A leucine on one of the target's helices lies at the middle of this site, with tyrosines and methionines nearby and charged residues at the rim. The target is the pentacotripeptide-repeat region of a PRORP domain-containing protein from Pentapetalae, and the binder is a 67-residue minibinder.

Target sequence: MGKDGRLDTLMKLYMEMQGYSFRPSAPMYVSMIESYVKAGKLDAALRLWDEMKRVDFRPNFGLYTMIVESHAKSGKLDTAMSTFTDMEKAGFLPTSSTYSCLLEMHAASG

Starting binder: SRRIRELERERGENFQAFLEFNARSAKGIVSGAGDSPEGIRAFDRDAARFAREWRRINRELRRERAR

In silico complex, binder last:
Amino acid sequence: MGKDGRLDTLMKLYMEMQGYSFRPSAPMYVSMIESYVKAGKLDAALRLWDEMKRVDFRPNFGLYTMIVESHAKSGKLDTAMSTFTDMEKAGFLPTSSTYSCLLEMHAASG
Amino acid sequence: SRRIRELERERGENFQAFLEFNARSAKGIVSGAGDSPEGIRAFDRDAARFAREWRRINRELRRERAR
């Protein structure tokens, strides 16, 4: 079973087990999202990201940056821009690196 | 009942242990630390154990709640 197969197994089991009385802690959401982003499993990371926000855990600056930049580098324009807008609304100031990622994404899409 | 509460507690503990397993395994997969044949067998064993325990607990809960 390759890396993608094991990561898919982990997410499938998570989805089967979630929905009971227990939820990940905020630090655990951060740890899981970070791992899935670093592994290139962006859809899984985004599902956990959306879940974290639905349960009213406020993502930190680093997590916002990670979601924006990972999706921008992967050409996922809608997610990157939506997350960037939310980042600013949450009071975080994007870095020059984040702006550069978005500009490069737009240039490539054009 | 007391039995139902005990099973619900076991389910929560199993879920929390699984979250720790998930985070550690994902980091290992990213770094390549778990890619040896031994590491892959350990992953398969541990993932299967979590799935079996989850299914067992829920099966017992269905039985107790139907009484």
């Amino acid at each position: 079973m390759g890396k993608d197969g094991r990561l898919d197994t982990l997410m499938k089991l998570y989805m089967e087990m979630q929905g009971y009385s227990f939820r990940p802690s905020a630090p655990m959401y951060v740890s899981m999202i970070e791992s899935y982003v670093k592994a290139g499993k962006l859809d899984a990371a985004l599902r956990l990201w959306d879940e974290m926000k639905r349960v009213d855990f406020r993502p930190n600056f680093g997590l916002y940056t990670m979601i924006v930049e990972s999706h921008a580098k992967s050409g996922k324009l809608d997610t990157a821009m939506s997350t960037f807008t939310d980042m600013e609304k949450a009071g975080f100031l994007p870095t020059s690196s984040t702006y550069s990622c978005l500009l490069e994404m737009h240039a490539a899409s054009g | 009942s007391r039995r139902i509460r005990e099973l619900e507690r076991e389910r929560g503990e199993n879920f929390q242990a699984f979250l720790e397993f998930n985070a550690r395994s994902a980091k290992g997969i990213v770094s390549g630390a778990g890619d040896s044949p031994e590491g892959i067998r350990a992953f398969d064993r541990d993932a299967a154990r979590f799935a079996r325990e989850w299914r067992r607990i829920n099966r017992e809960l269905r039985r107790e709640r139907a009484r």

All structures here are modeled, so read every effect on binding as a prediction, not a measurement.

That leucine is the target's Leu10. The binder's first helix crosses it, with Phe18, Phe21, Asn22 and Ser25 in contact, and Phe43 joins from the second helix. In the loop between them, Asp35 forms salt bridges with the target's Lys3 and Arg6. The starting design is our first running best.

Given Phe50→Met/Ala51→Met in trial 1, the model expects greatly diminished binding. On the second helix, Phe50 only grazes the target's Met17, and its replacement makes no lasting contact. Met51 reaches the target's Leu13, Glu16 and Met17, but the binder's Leu19 loses the target's Tyr14 and Pro24. The added bulk or the lost ring may shift how the helices sit.

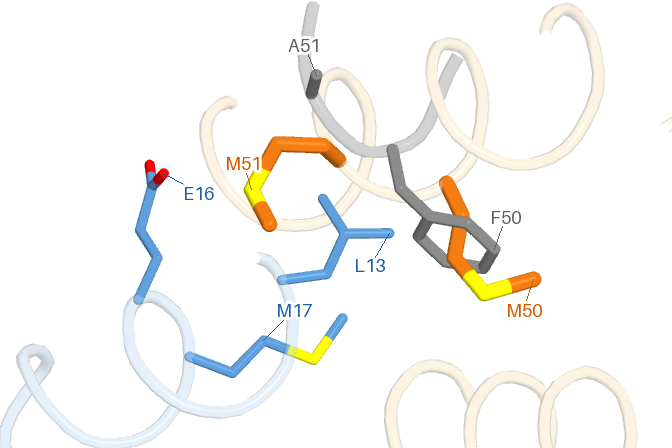
Phe50→Met/Ala51→Met near the target's Leu13, Glu16 and Met17, with old side chains gray, new ones orange and target residues blue. The close-ups each come from a single predicted structure, whose polar contacts are dashed; some don't hold up in repeat predictions, and the text doesn't count them.

With Arg11→Ile in trial 2, the predicted interaction is essentially undisturbed. On the first helix, isoleucine keeps arginine's contact with the target's Tyr20 and adds the target's Phe22. Either side chain can lay carbon against a ring, which may explain the tie. Arg11 stays.

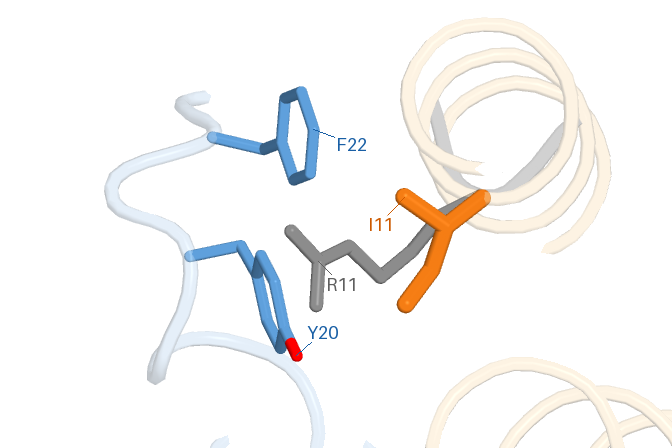
Arg11→Ile beside the target's Tyr20 and Phe22.

Trial 3 builds the Ile29→Met variant from the running best, and it is the weaker predicted binder. Late in the first helix, methionine meets the target's Lys3, Arg6 and Leu7 just as isoleucine does, adding a backbone hydrogen bond to Lys3. Yet the binder's Leu19 again loses the target's Tyr14 and Pro24. The stiffer, branched isoleucine may seat the helix better.

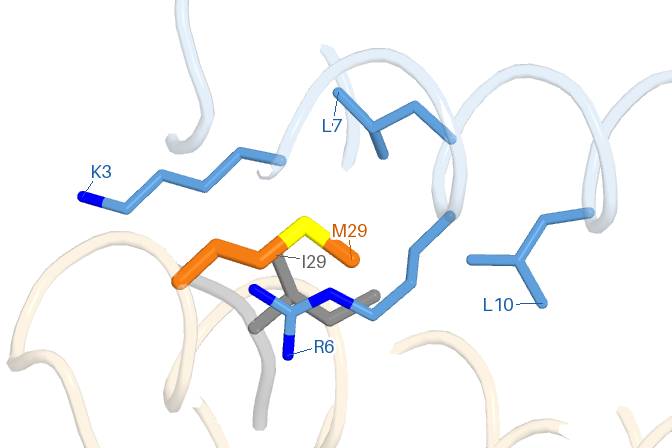
Ile29→Met among the target's Lys3, Arg6, Leu7 and Leu10.

In trial 4, modeling suggests that upon Phe15→Tyr/Gly28→Ala the binder gains affinity. Tyr15 keeps the target's Met17, Phe22 and Arg23 but gives up Tyr14 and Gln18, while the binder's Trp54 picks up the target's Phe22. Position 28 has no stable contact before or after, though alanine generally steadies a helix better than glycine. Neither edit can be credited alone, and both enter the running best.

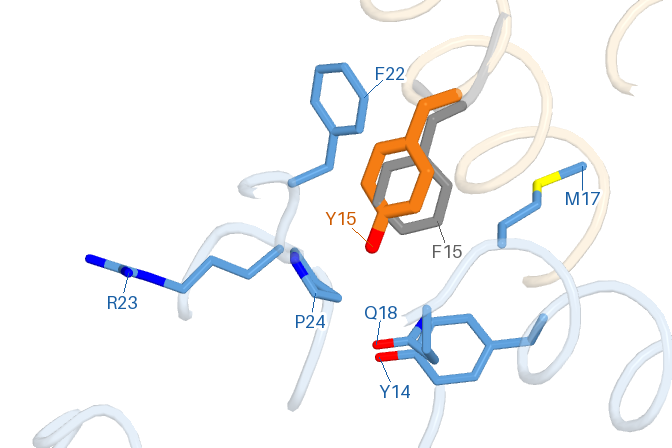
Phe15→Tyr with the target's Tyr14, Met17, Gln18, Phe22 and Arg23.

In trial 5, predicted binding after Ala23→Phe/Lys27→Glu is worse than that of the running best. The binder's Ala23 lies lightly against the target's Met28, Ser31, Met32 and Ser35, whereas the much larger phenylalanine settles only against Ser31. Glu27, like the lysine, hardly reaches the target. The ring may fit poorly, but the charge reversal could also be responsible.

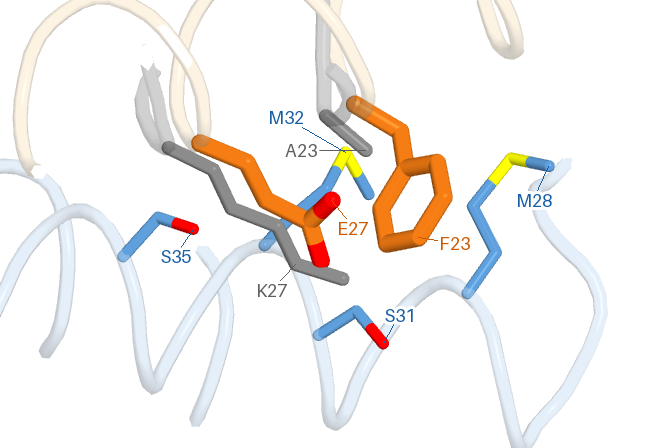
Ala23→Phe/Lys27→Glu facing the target's Met28, Ser31, Met32 and Ser35.

Given Asn22→Tyr/Phe43→Trp in trial 6, the model expects roughly unaltered binding. The binder's Asn22 hydrogen-bonds to the target's Tyr36 and the backbone of Leu10. Tyrosine keeps the Tyr36 bond, drops the other, and spreads across the target's Leu10, Tyr14, Met32 and Tyr36. Trp43 covers the target's Arg6, Thr9 and Leu10, as Phe43 does. Gains and losses may cancel, and neither edit is kept.

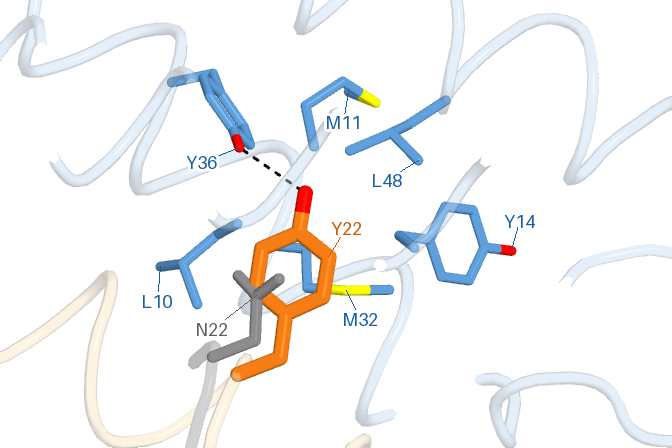
Asn22→Tyr among the target's Leu10, Met11, Tyr14, Met32 and Tyr36.

Due to Ala26→Leu/Val30→Glu in trial 7, the modeled interaction is severely undermined. Leu26 presses against the target's Leu10, Ser35 and Tyr36, where alanine leaves only light contacts. Glu30 gives up valine's hold on the target's Lys38 and Ala39 and forms no salt bridge with that lysine. The binder's Leu19 also loses contacts, so crowding at 26 may lever the helix away, though losing the valine could matter as much.

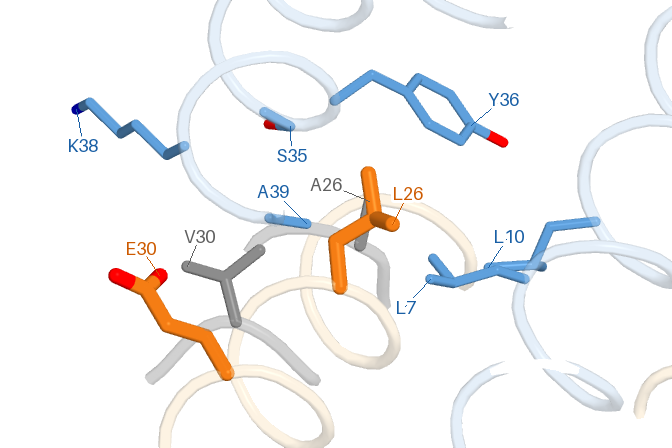
Ala26→Leu/Val30→Glu near the target's Leu10, Ser35, Tyr36, Lys38 and Ala39.

The Gln16→Leu/Phe18→Leu variant of trial 8 is predicted to be a far weaker binder than the running best. Beforehand, Gln16 just brushes the target's Arg23, while Phe18 rests on its Leu13, Tyr14 and Met17. The variant cannot be placed reliably on the target, so there are no new contacts to read. The lost ring is the likelier cause, by inference only.

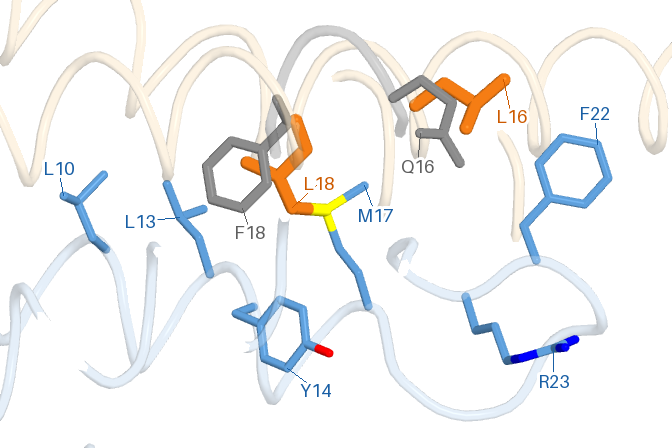
Gln16→Leu/Phe18→Leu with the target's Leu13, Tyr14, Met17 and Arg23.

In trial 9, modeling suggests that upon Arg55→Tyr the binder loses affinity. On the second helix, Arg55 forms a salt bridge with the target's Glu16. Tyrosine offers only a neutral hydrogen bond, and the neighboring Trp54 slips off the target's Phe22. The charge pairing probably helps secure this end of the helix.

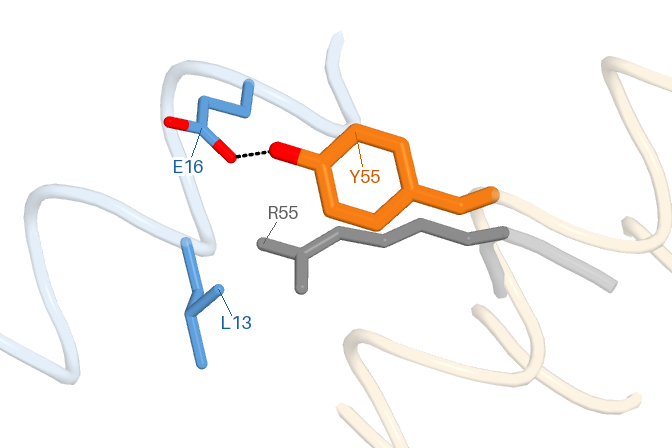
Arg55→Tyr beside the target's Leu13 and Glu16.

In trial 10, predicted binding after Asn14→Val/Ala47→Ser is on par with that of the running best. Valine loses Asn14's faint contact with the target's Met17, and on the second helix Ser47 skims the target's Thr9 and Leu13 as alanine does. Little changes at the interface, and neither edit is kept.

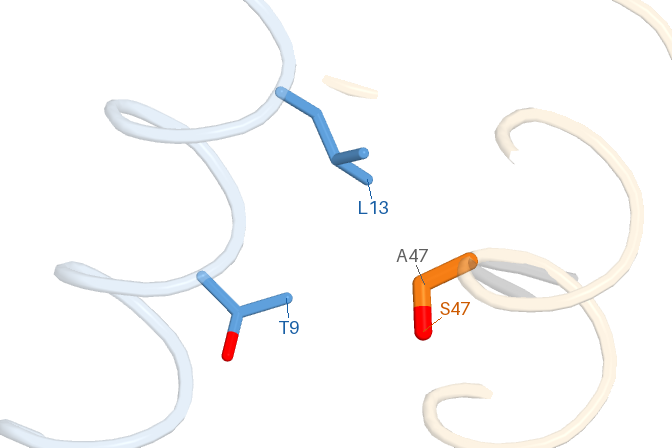
Ala47→Ser near the target's Thr9 and Leu13.

Given Ala26→Asp/Ala47→Ser in trial 11, the model expects diminished binding. Ser47 behaves as in the previous trial, which points toward Asp26. The aspartate meets the target's Ser35, while the binder's Asn22 loses its bond to the Leu10 backbone and Ser25 loses that leucine too. A charged group probably sits badly so close to nonpolar side chains.

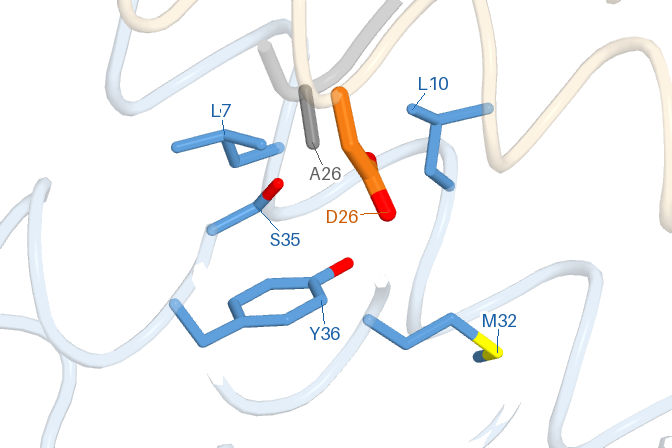
Ala26→Asp near the target's Leu7, Leu10, Ser35 and Tyr36.

Due to Tyr15→Leu/Phe18→Leu in trial 12, the predicted interaction is badly undermined. Both leucines still reach the target's Met17, but position 15 loses the target's Arg23 and position 18 its Tyr14. Both variants carrying Leu18 fare very poorly, suggesting that leucine cannot replace this ring, although that edit is never tested alone.

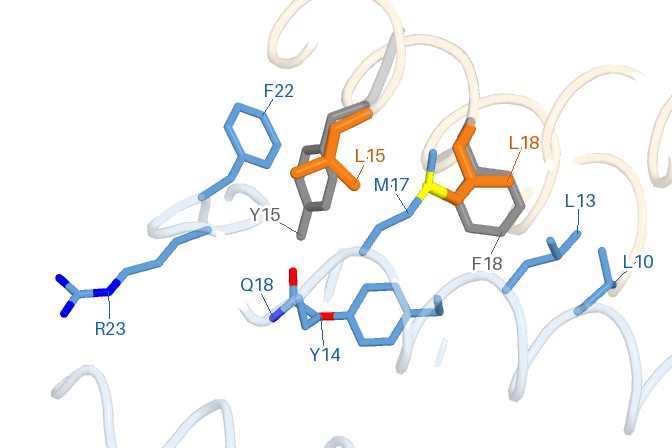
Tyr15→Leu/Phe18→Leu with the target's Leu13, Tyr14, Met17, Phe22 and Arg23.

Trial 13 builds the Asn22→Phe variant, and it is the stronger predicted binder. It sacrifices asparagine's hydrogen bonds to nestle among the target's Leu10, Tyr14, Met32 and Tyr36, so burying nonpolar surface seems worth more here. Tyrosine reaches the same residues in trial 6 without a gain, perhaps because of its hydroxyl or the accompanying Trp43. This variant becomes the running best.

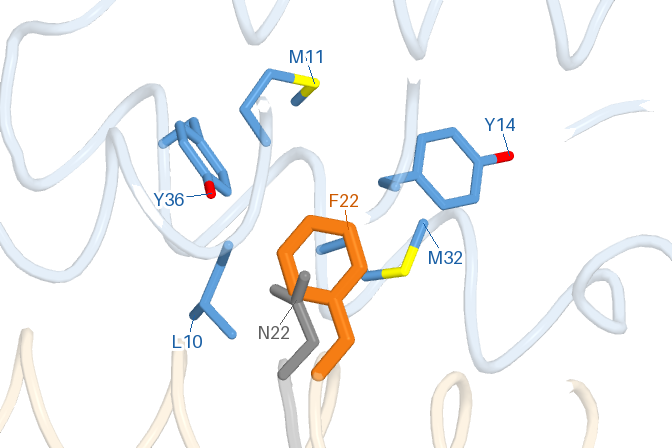
Asn22→Phe among the target's Leu10, Met11, Tyr14, Met32 and Tyr36.

In trial 14, modeling suggests that upon Tyr15→Ser the binder retains its affinity. Serine still touches the target's Phe22 but loses Met17. A ring at 15 therefore appears dispensable in this design, which strengthens the suspicion against Leu18 in trial 12. Tyr15 stays.

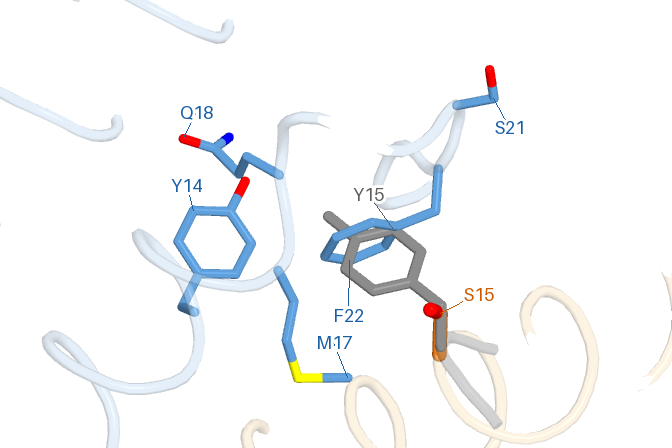
Tyr15→Ser near the target's Met17 and Phe22.

In trial 15, predicted binding after Ala23→Asp is better than that of the running best. Where alanine only skims the target's Ser31 and Met32, aspartate hydrogen-bonds to Ser31 and leans against Met28. The binder's Phe22 also gains the target's Met11. A short acceptor seems well matched to the serine's hydroxyl, and Asp23 is carried forward.

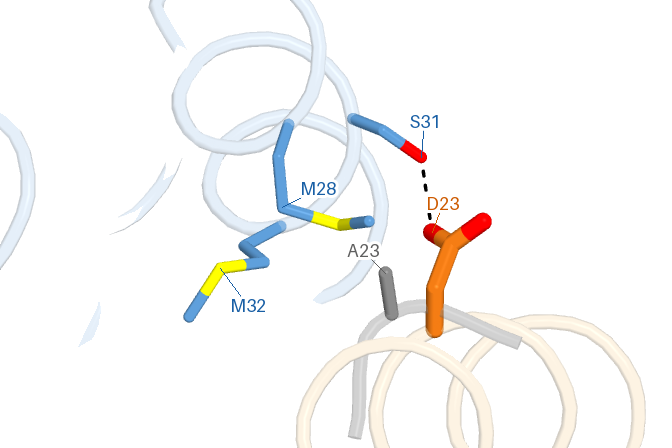
Ala23→Asp facing the target's Met28, Ser31 and Met32.

Given Asp23→Tyr in trial 16, the model expects diminished binding. Tyrosine keeps the target's Met28 but loses the bond to Ser31, and the binder's Phe22 lets go of the target's Met11. As trial 5 hints, a large ring seems ill suited to this position.

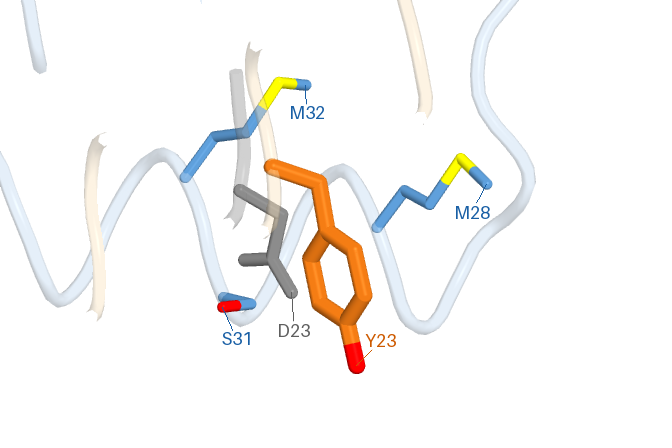
Asp23→Tyr facing the target's Met28, Ser31 and Met32.

The best design overall comes from trial 15 and carries Phe15→Tyr/Asn22→Phe/Ala23→Asp/Gly28→Ala. It is predicted to bind far better than the start, with a confidently modeled interface.

Final binder: SRRIRELERERGENYQAFLEFFDRSAKAIVSGAGDSPEGIRAFDRDAARFAREWRRINRELRRERAR

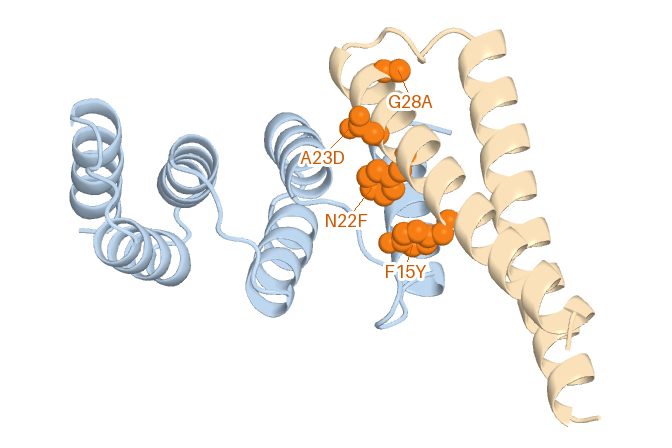
The final complex, with the target pale blue, the binder pale orange and side chains that differ from the start as orange spheres.

For this target, the predictions favor a nonpolar center held by phenylalanines at binder positions 18 and 22, the first against the target's Leu13, Tyr14 and Met17, the second among its Leu10, Met11, Tyr14, Met32 and Tyr36. Around that center they favor specific polar partners: Asp23 for the target's Ser31 and Arg55 for its Glu16. The binder's Leu19, Phe21, Asp35 and Trp54 also contribute contacts but are never varied, while positions 11 and 15 tolerate quite different side chains.

The predictions also favor keeping branched Ile29 and, less certainly because the evidence comes from paired edits, small Ala26 and the native Val30, Phe50 and Ala51. They argue against leucine at 18, a large ring at 23, and bulk or charge at 26.